# A nanobody at the strand edge of a monooxygenase

We began with a nanobody modelled against an antibiotic biosynthesis monooxygenase from Pseudomonadota, its CDR3 loop lying alongside one of the target's strands.

The target: MSRVAVPEDCVVVAFVSQRADEDPAYERMARRMLELAQEQPGFLAVESVRGADGLGITLSYWVDQASAAAWGTHPEHREAQRLGHERWYRWHDIRVMRLLSSRSGAGVTPPEPPPGPA

The starting nanobody: EVQLLESGGGEVQPGGSLRLSCAASGFFLDDSPLSWYRQAPGKQREWVSHIADERDTKYAESVKGRFTISRDNAKNTLYLQMSSLRAEDTAVYYCARLISGSGRVYFVWGQGTLVTVKP

The predicted pose of the binder on its target:
């Protein structure tokens, strides 16, 4: 199981959303967006989870603010955002942050979780 | 163990050429998209080039026409051919393998190789 390693001072974009209903079209578009993002200049990483209740969190990591902004204005990404607003999300929040520091812990014998970032 | 090892850096005069290599062990390169990044002293890491397959290559605007990314699957090695080098190309160059799965997509990095373009 690999840890996500990104440079200090990289830009993190957090997309928090509540999905309304299951929709196969959403799943296809979400996969397409992951494929496109990884091809963008300045992309470093993305982590995404969605719970059974429809709450989703996606963290994407970019070398700088300009790279993250260019992705935010990419035509296909903007269309996906419009569709999400119209069809898929009850609400969403976007947060743009700079990574100040990070560290990783070694795994523990289950069931204890590892310590969080300091 | 999965490893990426960069080599081929060194000192070069302006206008010169270098070929960087990135040898992979523990996995096959043809199964992964690959990238080159660079980091100049005191600056943020910068994307340079990306290859998904032989016909899907991309370059930063600052290096288009001067740098070529390629891979040799038989040798399990990624290359960056650099030509018409300039002082602003001075940096540590990193190759990176894209990992995808379980809701995550991220790069695993090599240790880097230094390129110095003398004034």
């Amino acid at each position: 199981m690999s840890r996500v390693a990104v440079p200090e001072d990289c830009v993190v974009v957090a997309f928090v959303s509540q999905r309304a209903d299951e929709d196969p079209a959403y799943e296809r578009m979400a996969r397409r967006m992951l494929e496109l993002a990884q091809e963008q200049p300045g992309f470093l990483a993305v982590e995404s989870v969605r719970g059974a209740d429809g709450l989703g969190i996606t963290l994407s990591y970019w070398v700088d603010q300009a790279s993250a902004a260019a992705w935010g204005t990419h035509p296909e990404h903007r269309e996906a955002q419009r569709l999400g607003h119209e069809r898929w999300y009850r609400w969403h929040d976007i947060r743009v942050m700079r990574l100040l520091s990070s560290r990783s812990g070694a795994g523990v014998t289950p069931p204890e979780p590892p310590p969080g970032p300091a | 163990e999965v490893q990426l090892l960069e080599s081929g850096g060194g000192e070069v005069q302006p206008g010169g050429s270098l070929r960087l290599s990135c040898a992979a062990s523990g996995f096959f390169l043809d199964d992964s998209p690959l990238s080159w990044y660079r980091q100049a002293p005191g600056k943020q890491r910068e994307w340079v080039s990306h290859i998904a397959d032989e016909r899907d290559t991309k370059y930063a605007e600052s290096v288009k026409g001067r740098f070529t990314i390629s891979r040799d699957n038989a040798k399990n090695t990624l290359y960056l051919q650099m030509s018409s080098l300039r002082a602003e190309d001075t940096a540590v160059y990193y190759c990176a393998r894209l990992i995808s799965g379980s809701g995550r997509v991220y790069f695993v990095w090599g240790q880097g190789t230094l390129v110095t373009v003398k004034p």

Numbering runs sequentially along each chain and follows no antibody scheme. All the structures and outcomes here were computed, with each effect judged at the predicted interface, and none was measured.

In the binder's CDR3, Gly103, Val105 and Phe107 made backbone hydrogen bonds with target Ser48, Val46 and Leu44, respectively. Between them, binder Arg104 formed a salt bridge with target Glu47, and binder Tyr106 rested against the target's N-terminal tail.

The framework took part too, with binder Tyr37 and Trp109 against target Leu44, and binder Trp47 against target Pro41. At the neighbouring target helix, Gln38 met the binder's Leu98 and Val105, while Glu39 paired with the binder's Lys58.

Each mutant was made from, and compared with, the best design up to that point, which I'll call the template.

## The CDR3 strand

We first had Ala52→Ser with Val105→Ser, and the calculation was essentially indifferent, so the template stayed. Binder position 52 had no lasting contact either way. The valine had nestled against target Gln38, Phe43 and Val46, whereas the serine replacing it made a backbone bond with target Ser48. The similar result thus came from a different pose.

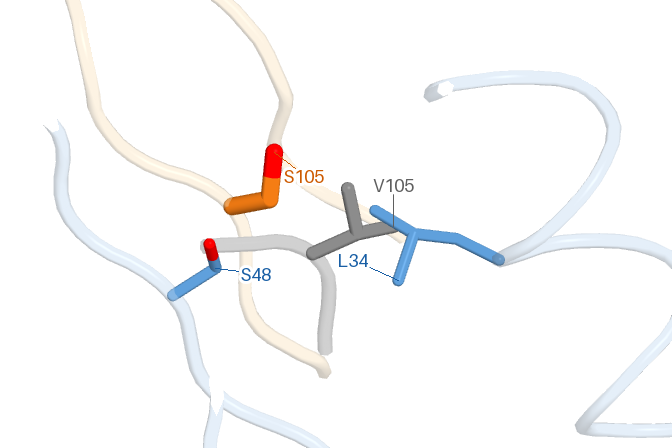
Val105→Ser near target Leu34 and Ser48, with the old binder overlaid on the new pose, the old side chain gray, the new one orange and target residues blue. Each close-up shows one of several predicted models, with close polar atoms joined by dashes; the description keeps to bonds found in a majority of the models.

Val105→Ser on its own was strongly disfavored. The nanobody could no longer be placed reliably, so there were no new contacts to read. Serine is smaller and more polar than valine, and presumably this version of the loop depended on the lost packing.

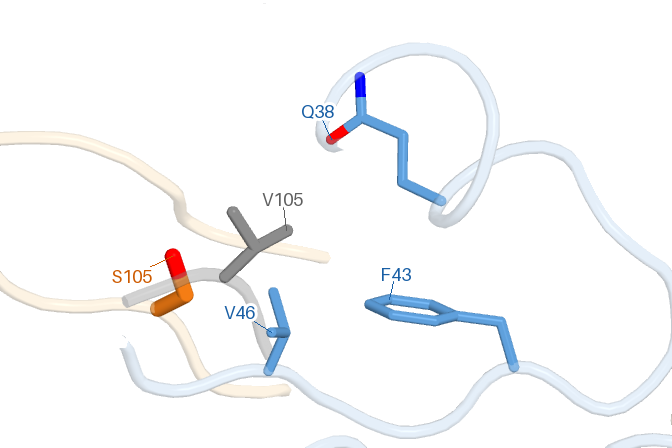
Val105→Ser, overlaid on the template's pose, beside target Gln38, Phe43 and Val46.

Next came Lys58→Tyr with Val105→Ala, a pair the calculation heavily disfavored. No dependable pose emerged. Tyrosine could not reproduce the salt bridge to target Glu39, and alanine offered less surface to target Phe43 and Val46. Either loss might have been responsible.

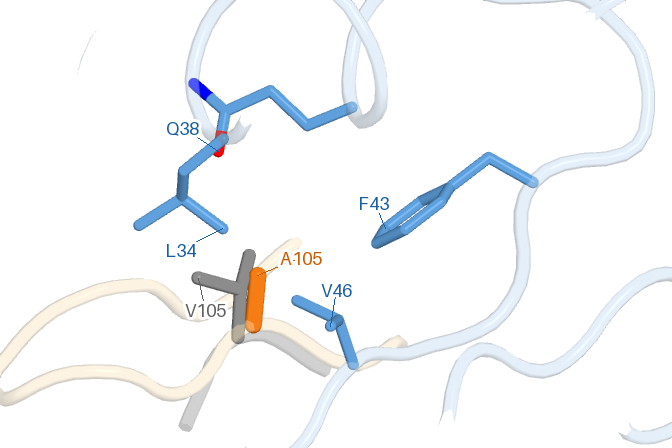
Val105→Ala among target Leu34, Gln38, Phe43 and Val46.

Pairing Lys58→Tyr with Val105→Thr was also disfavored by a wide margin, and the placement was again uncertain. Threonine keeps valine's branched shape but trades a methyl for a hydroxyl. With the lysine gone as well, we could not tell how much that trade mattered.

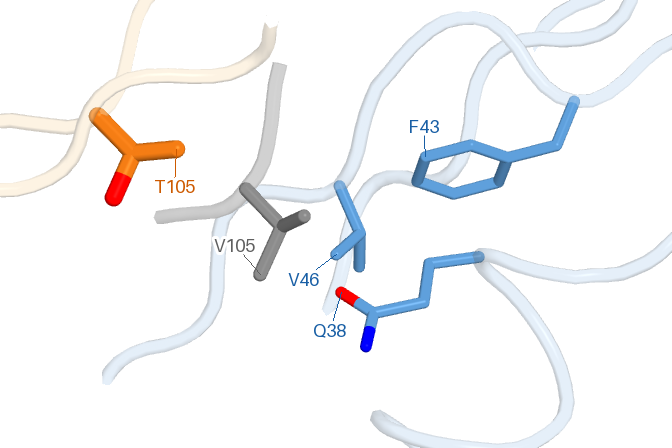
Val105→Thr, superimposed on the template's pose, with target Gln38, Phe43 and Val46.

The following mutant combined Leu98→Val, Gly103→Asn, Val105→Ser and Phe107→Leu. It was favored, and all four mutations passed into the template. The backbone pairing survived, binder Val98 still touched target Gln38, and binder Leu107 covered target Phe43 and Leu44 as phenylalanine had. Now, though, binder Ser105 and the unchanged Ser100 both hydrogen-bonded to target Gln38, and binder Trp47 reached target Gly42.

Notice that this was the very serine that had been so costly alone. A glutamine amide can both donate and accept hydrogen bonds, and the altered loop may have brought the hydroxyls within its reach. The credit belonged to the combination.

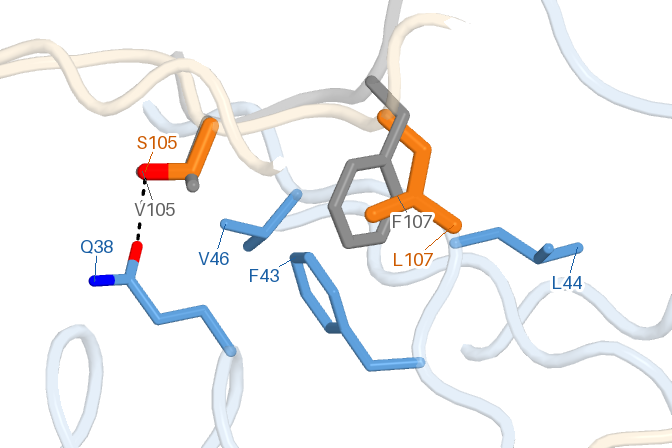
Val105→Ser and Phe107→Leu against target Gln38, Phe43, Leu44 and Val46.

## Around target Gln38

On that template, Ser100→Arg with Ser105→Arg was strongly disfavored. Both serines had been bonded to target Gln38, and with arginines there the model found no convincing arrangement. Two long, positive side chains may have crowded the site or repelled each other.

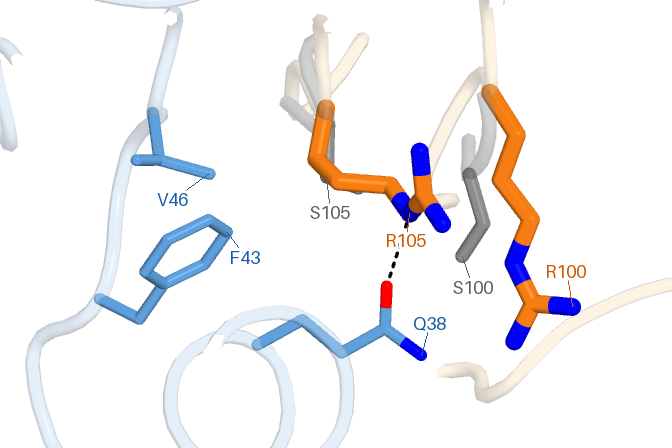
Ser105→Arg and Ser100→Arg near target Gln38, Phe43 and Val46.

Then we had Pro33→Ser with the reversal Val98→Leu, which the calculation disfavored. The nanobody adopted another pose, in which its residue 98 left target Gln38 for Leu34 and Glu35. Binder Ser33 also hydrogen-bonded to target Glu35, where proline had had no regular partner. A new bond did not make up for whatever else had changed.

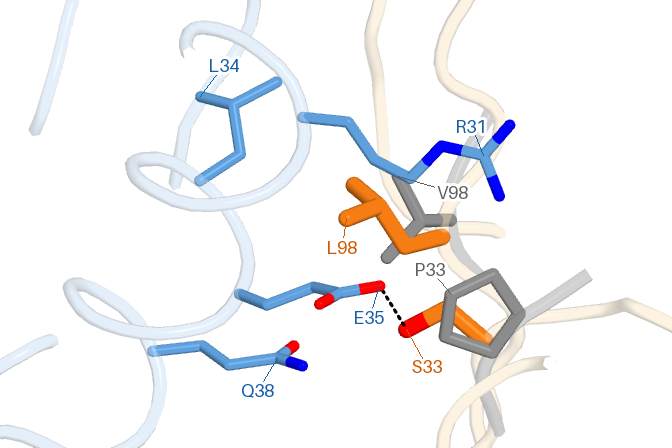
Val98→Leu and Pro33→Ser by target Arg31, Leu34, Glu35 and Gln38, with the old binder overlaid on the new pose.

Ser100→Thr with Arg104→Lys was sharply disfavored, leaving no trustworthy pose. The original residues had engaged target Gln38 and Glu47, respectively. Threonine keeps the hydroxyl but adds a branch, and lysine keeps the charge but lacks arginine's flat, multiply bonding tip. I infer that shape mattered at one site or both.

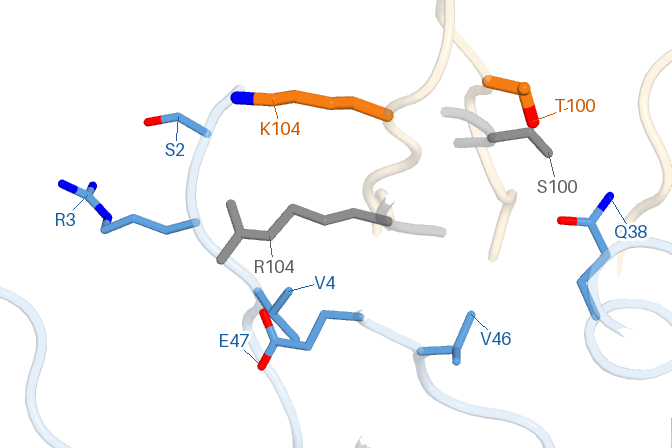
Arg104→Lys and Ser100→Thr, overlaid on the template's pose, with target Gln38, Val46, Glu47 and the N-terminal tail.

## CDR2 and the middle of CDR3

In CDR2, Ala52→Ser with Arg55→Gly was favored by the calculation, and both were carried forward. Neither position held a consistent contact before or after. The only addition was binder Asp53 approaching target Glu39, a meeting of like charges. The contacts did not explain this gain.

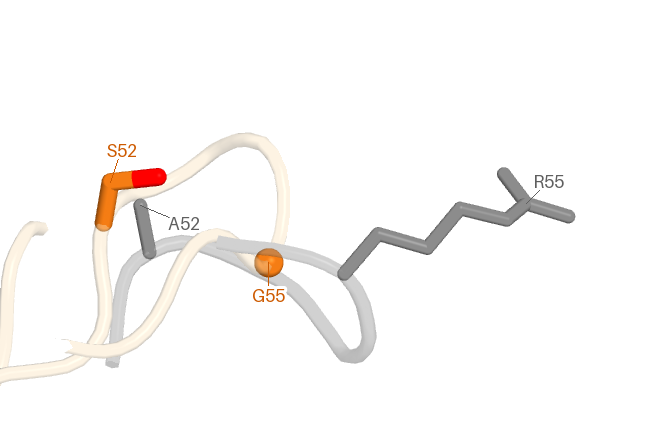
Ala52→Ser and Arg55→Gly, with no target residue near enough to draw.

The single mutation Ser105→Asp was heavily disfavored. Serine had bonded to target Gln38 through its side chain and to target Val46 through its backbone, but aspartate left the placement unresolved. A likely reason was the cost of stripping water from a charged group beside target Phe43 and Val46.

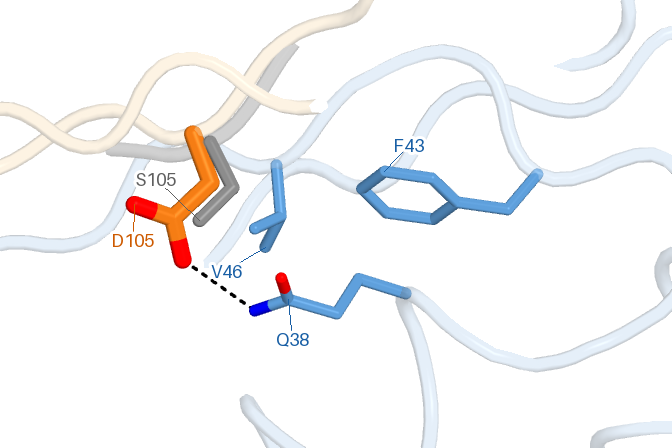
Ser105→Asp beside target Gln38, Phe43 and Val46.

Together, Asp56→Asn, Lys58→Asn, Val98→Ile and Asn103→Gly were strongly disfavored. Locally, little happened: binder position 56 remained out of contact, 58 lost only glancing contacts, 98 stayed on target Gln38, and 103 kept its backbone bond to target Ser48.

The pose shifted, however. Binder Tyr106 picked up target Arg3, but binder Tyr37, Arg45 and Leu107 came away from target Leu44, Pro7 and Phe43, respectively. The cost seemed to lie in packing away from the mutated sites.

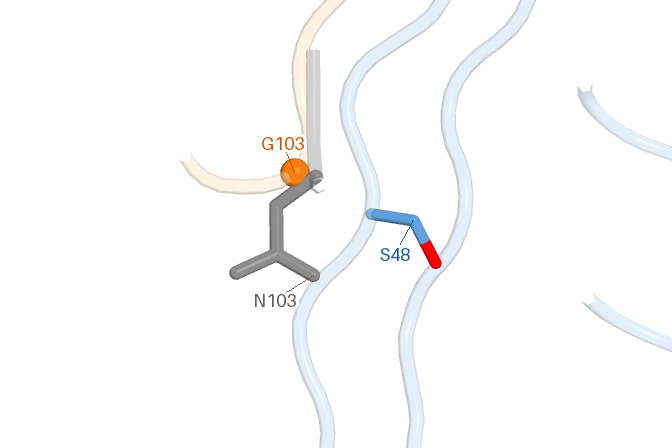
Asn103→Gly opposite target Ser48.

For His50→Ala with Ser105→Ile, the calculation strongly favored the template over the mutant, which had no well-defined pose. Histidine had leaned on target Glu39, and alanine was probably too short to do so. Isoleucine restored hydrophobic bulk, but its side chain could not hydrogen-bond to target Gln38. The two effects could not be separated.

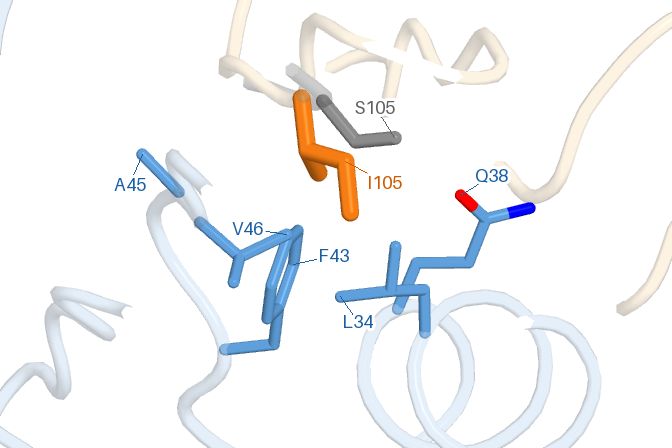
Ser105→Ile, laid over the template's pose, among target Leu34, Gln38, Phe43, Ala45 and Val46.

## Around target Glu39

Pro33→Ser, this time alone, was favored and joined the template. By now the proline lay against target Glu39, and serine turned that contact into a hydrogen bond, while binder Ser105 gained packing against target Gln38. A hydroxyl is a natural donor to a carboxylate, which plausibly explained the gain. The earlier mutant containing this serine had differed in its companion mutation, its CDR2 and its pose, so the benefit appeared to depend on context.

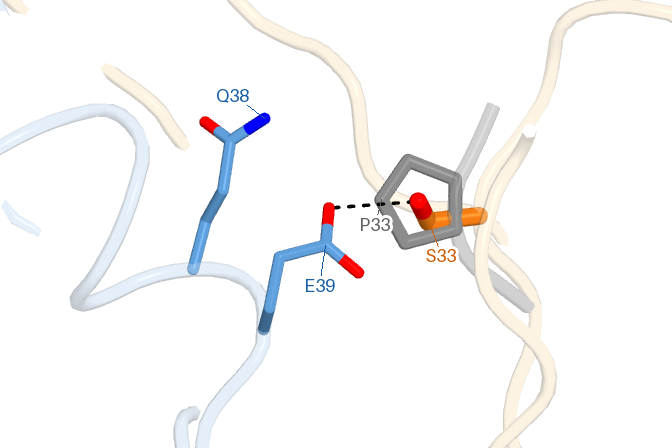
Pro33→Ser next to target Gln38 and Glu39.

Now take Ser33→Glu, Ser52→Gly, Lys58→Phe and Tyr106→Ser, a set that was greatly disfavored. Target Glu39 faced a like charge where binder Ser33 had offered a hydrogen bond. It also lost its faint contact with binder Ser52 and the bond from binder Lys58 to its backbone.

Meanwhile, binder Ser106 reached target Ala45 but not Ser2 or Val4, which tyrosine had covered. In the binder's framework, Tyr37 and Gln44 lost contacts too. The damage was too widespread to assign to one mutation.

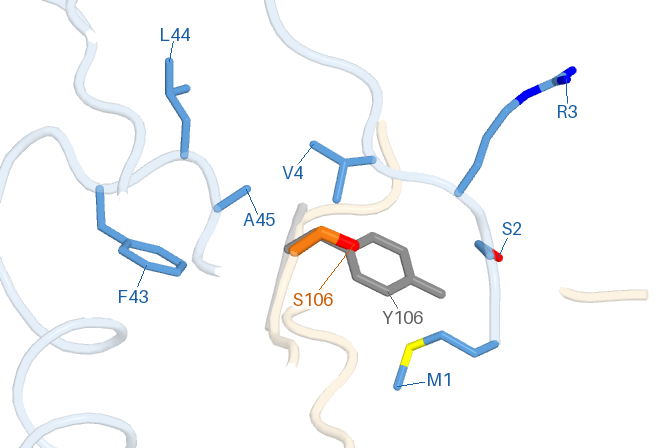
Tyr106→Ser with the target's N-terminal residues and its Phe43, Leu44 and Ala45.

A mutant carrying Ser33→Ala, Lys58→Glu, Ile99→Gln and Ser105→Thr was disfavored. Target Glu39 lost its hydrogen bonds with binder positions 33, 50 and 58, although binder Glu58 still touched target Pro41. Binder position 99 stayed uninvolved. The threonine kept the backbone pairing and added contact with target Leu34, but target Gln38 lost its bonds to binder positions 100 and 105. Extra packing apparently could not replace that polar network.

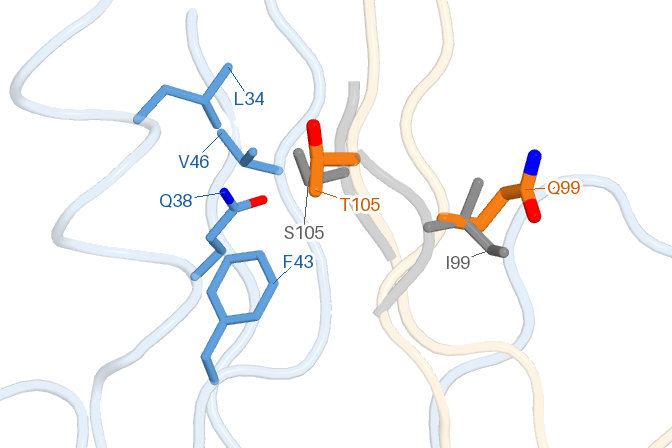
Ser105→Thr and Ile99→Gln with target Leu34, Gln38, Phe43 and Val46.

## The two ends of the paired strand

With Lys58→Glu, Ser100→Tyr, Gly101→Glu and Asn103→Asp, the design was strongly disfavored and could not be positioned with any certainty. In the template, binder residues 58, 100 and 103 had bonded to target Glu39, Gln38 and Ser48, while the glycine had no fixed partner. Three added acids probably suited this surface poorly, given target Glu39 and Glu47, though the bulky tyrosine could also have interfered.

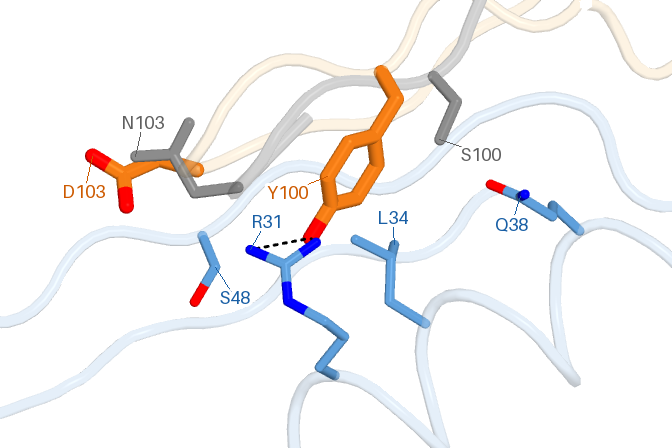
Asn103→Asp and Ser100→Tyr near target Arg31, Leu34, Gln38 and Ser48.

Ser105→Leu with Leu107→Pro was disfavored by a large margin, and no credible pose remained. The first mutation removed the hydroxyl that served target Gln38. The second put proline, which has no backbone NH and fits strands poorly, where the binder had paired with target Leu44. Either could have disrupted the interface.

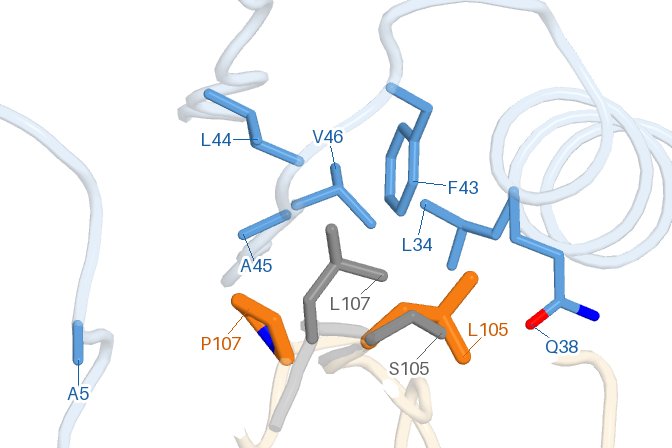
Ser105→Leu and Leu107→Pro amid target residues including Gln38, Phe43, Leu44 and Val46.

## The interface as a whole

The best design was therefore the template made by adding Pro33→Ser alone. It also carried Ala52→Ser, Arg55→Gly, Leu98→Val, Gly103→Asn, Val105→Ser and Phe107→Leu. The calculation strongly favored it over the start, although confidence in its predicted interface was only moderate.

Its sequence: EVQLLESGGGEVQPGGSLRLSCAASGFFLDDSSLSWYRQAPGKQREWVSHISDEGDTKYAESVKGRFTISRDNAKNTLYLQMSSLRAEDTAVYYCARVISGSNRSYLVWGQGTLVTVKP

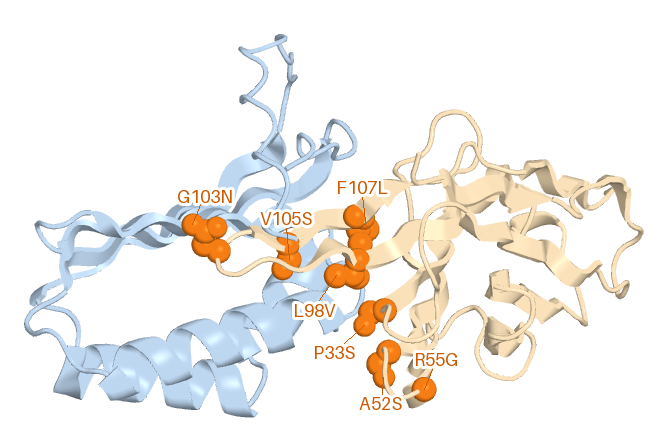
The final complex, with the target pale blue, the binder pale orange and side chains that differ from the start as orange spheres.

So what did this target want? The predictions favored a CDR3 whose positions 103, 105 and 107 paired by backbone with target Ser48, Val46 and Leu44. The favored binders kept a hydrophobic residue at 107, arginine at 104 facing target Glu47, and tyrosine at 106 against the target's tail. Binder Tyr37, Trp47 and Trp109 supplied aromatic packing, though they were never varied.

At the target helix, the predictions favored hydrogen-bond partners: small serines at binder positions 100 and 105 for target Gln38, and binder Ser33, His50 and Lys58 around target Glu39. Binder Ser105 was favored only in company with Val98, Asn103 and Leu107, and the binder's Ser52 and Gly55 helped as a pair for no evident reason.

The calculation disfavored binders with charged or bulky residues at 105, added acids near target Glu39, or proline in the paired strand. Most of those mutations came in groups, so each warning is an inference. Above all, it disfavored giving up the binder's valine packing at 105 with nothing else changed to support the replacement.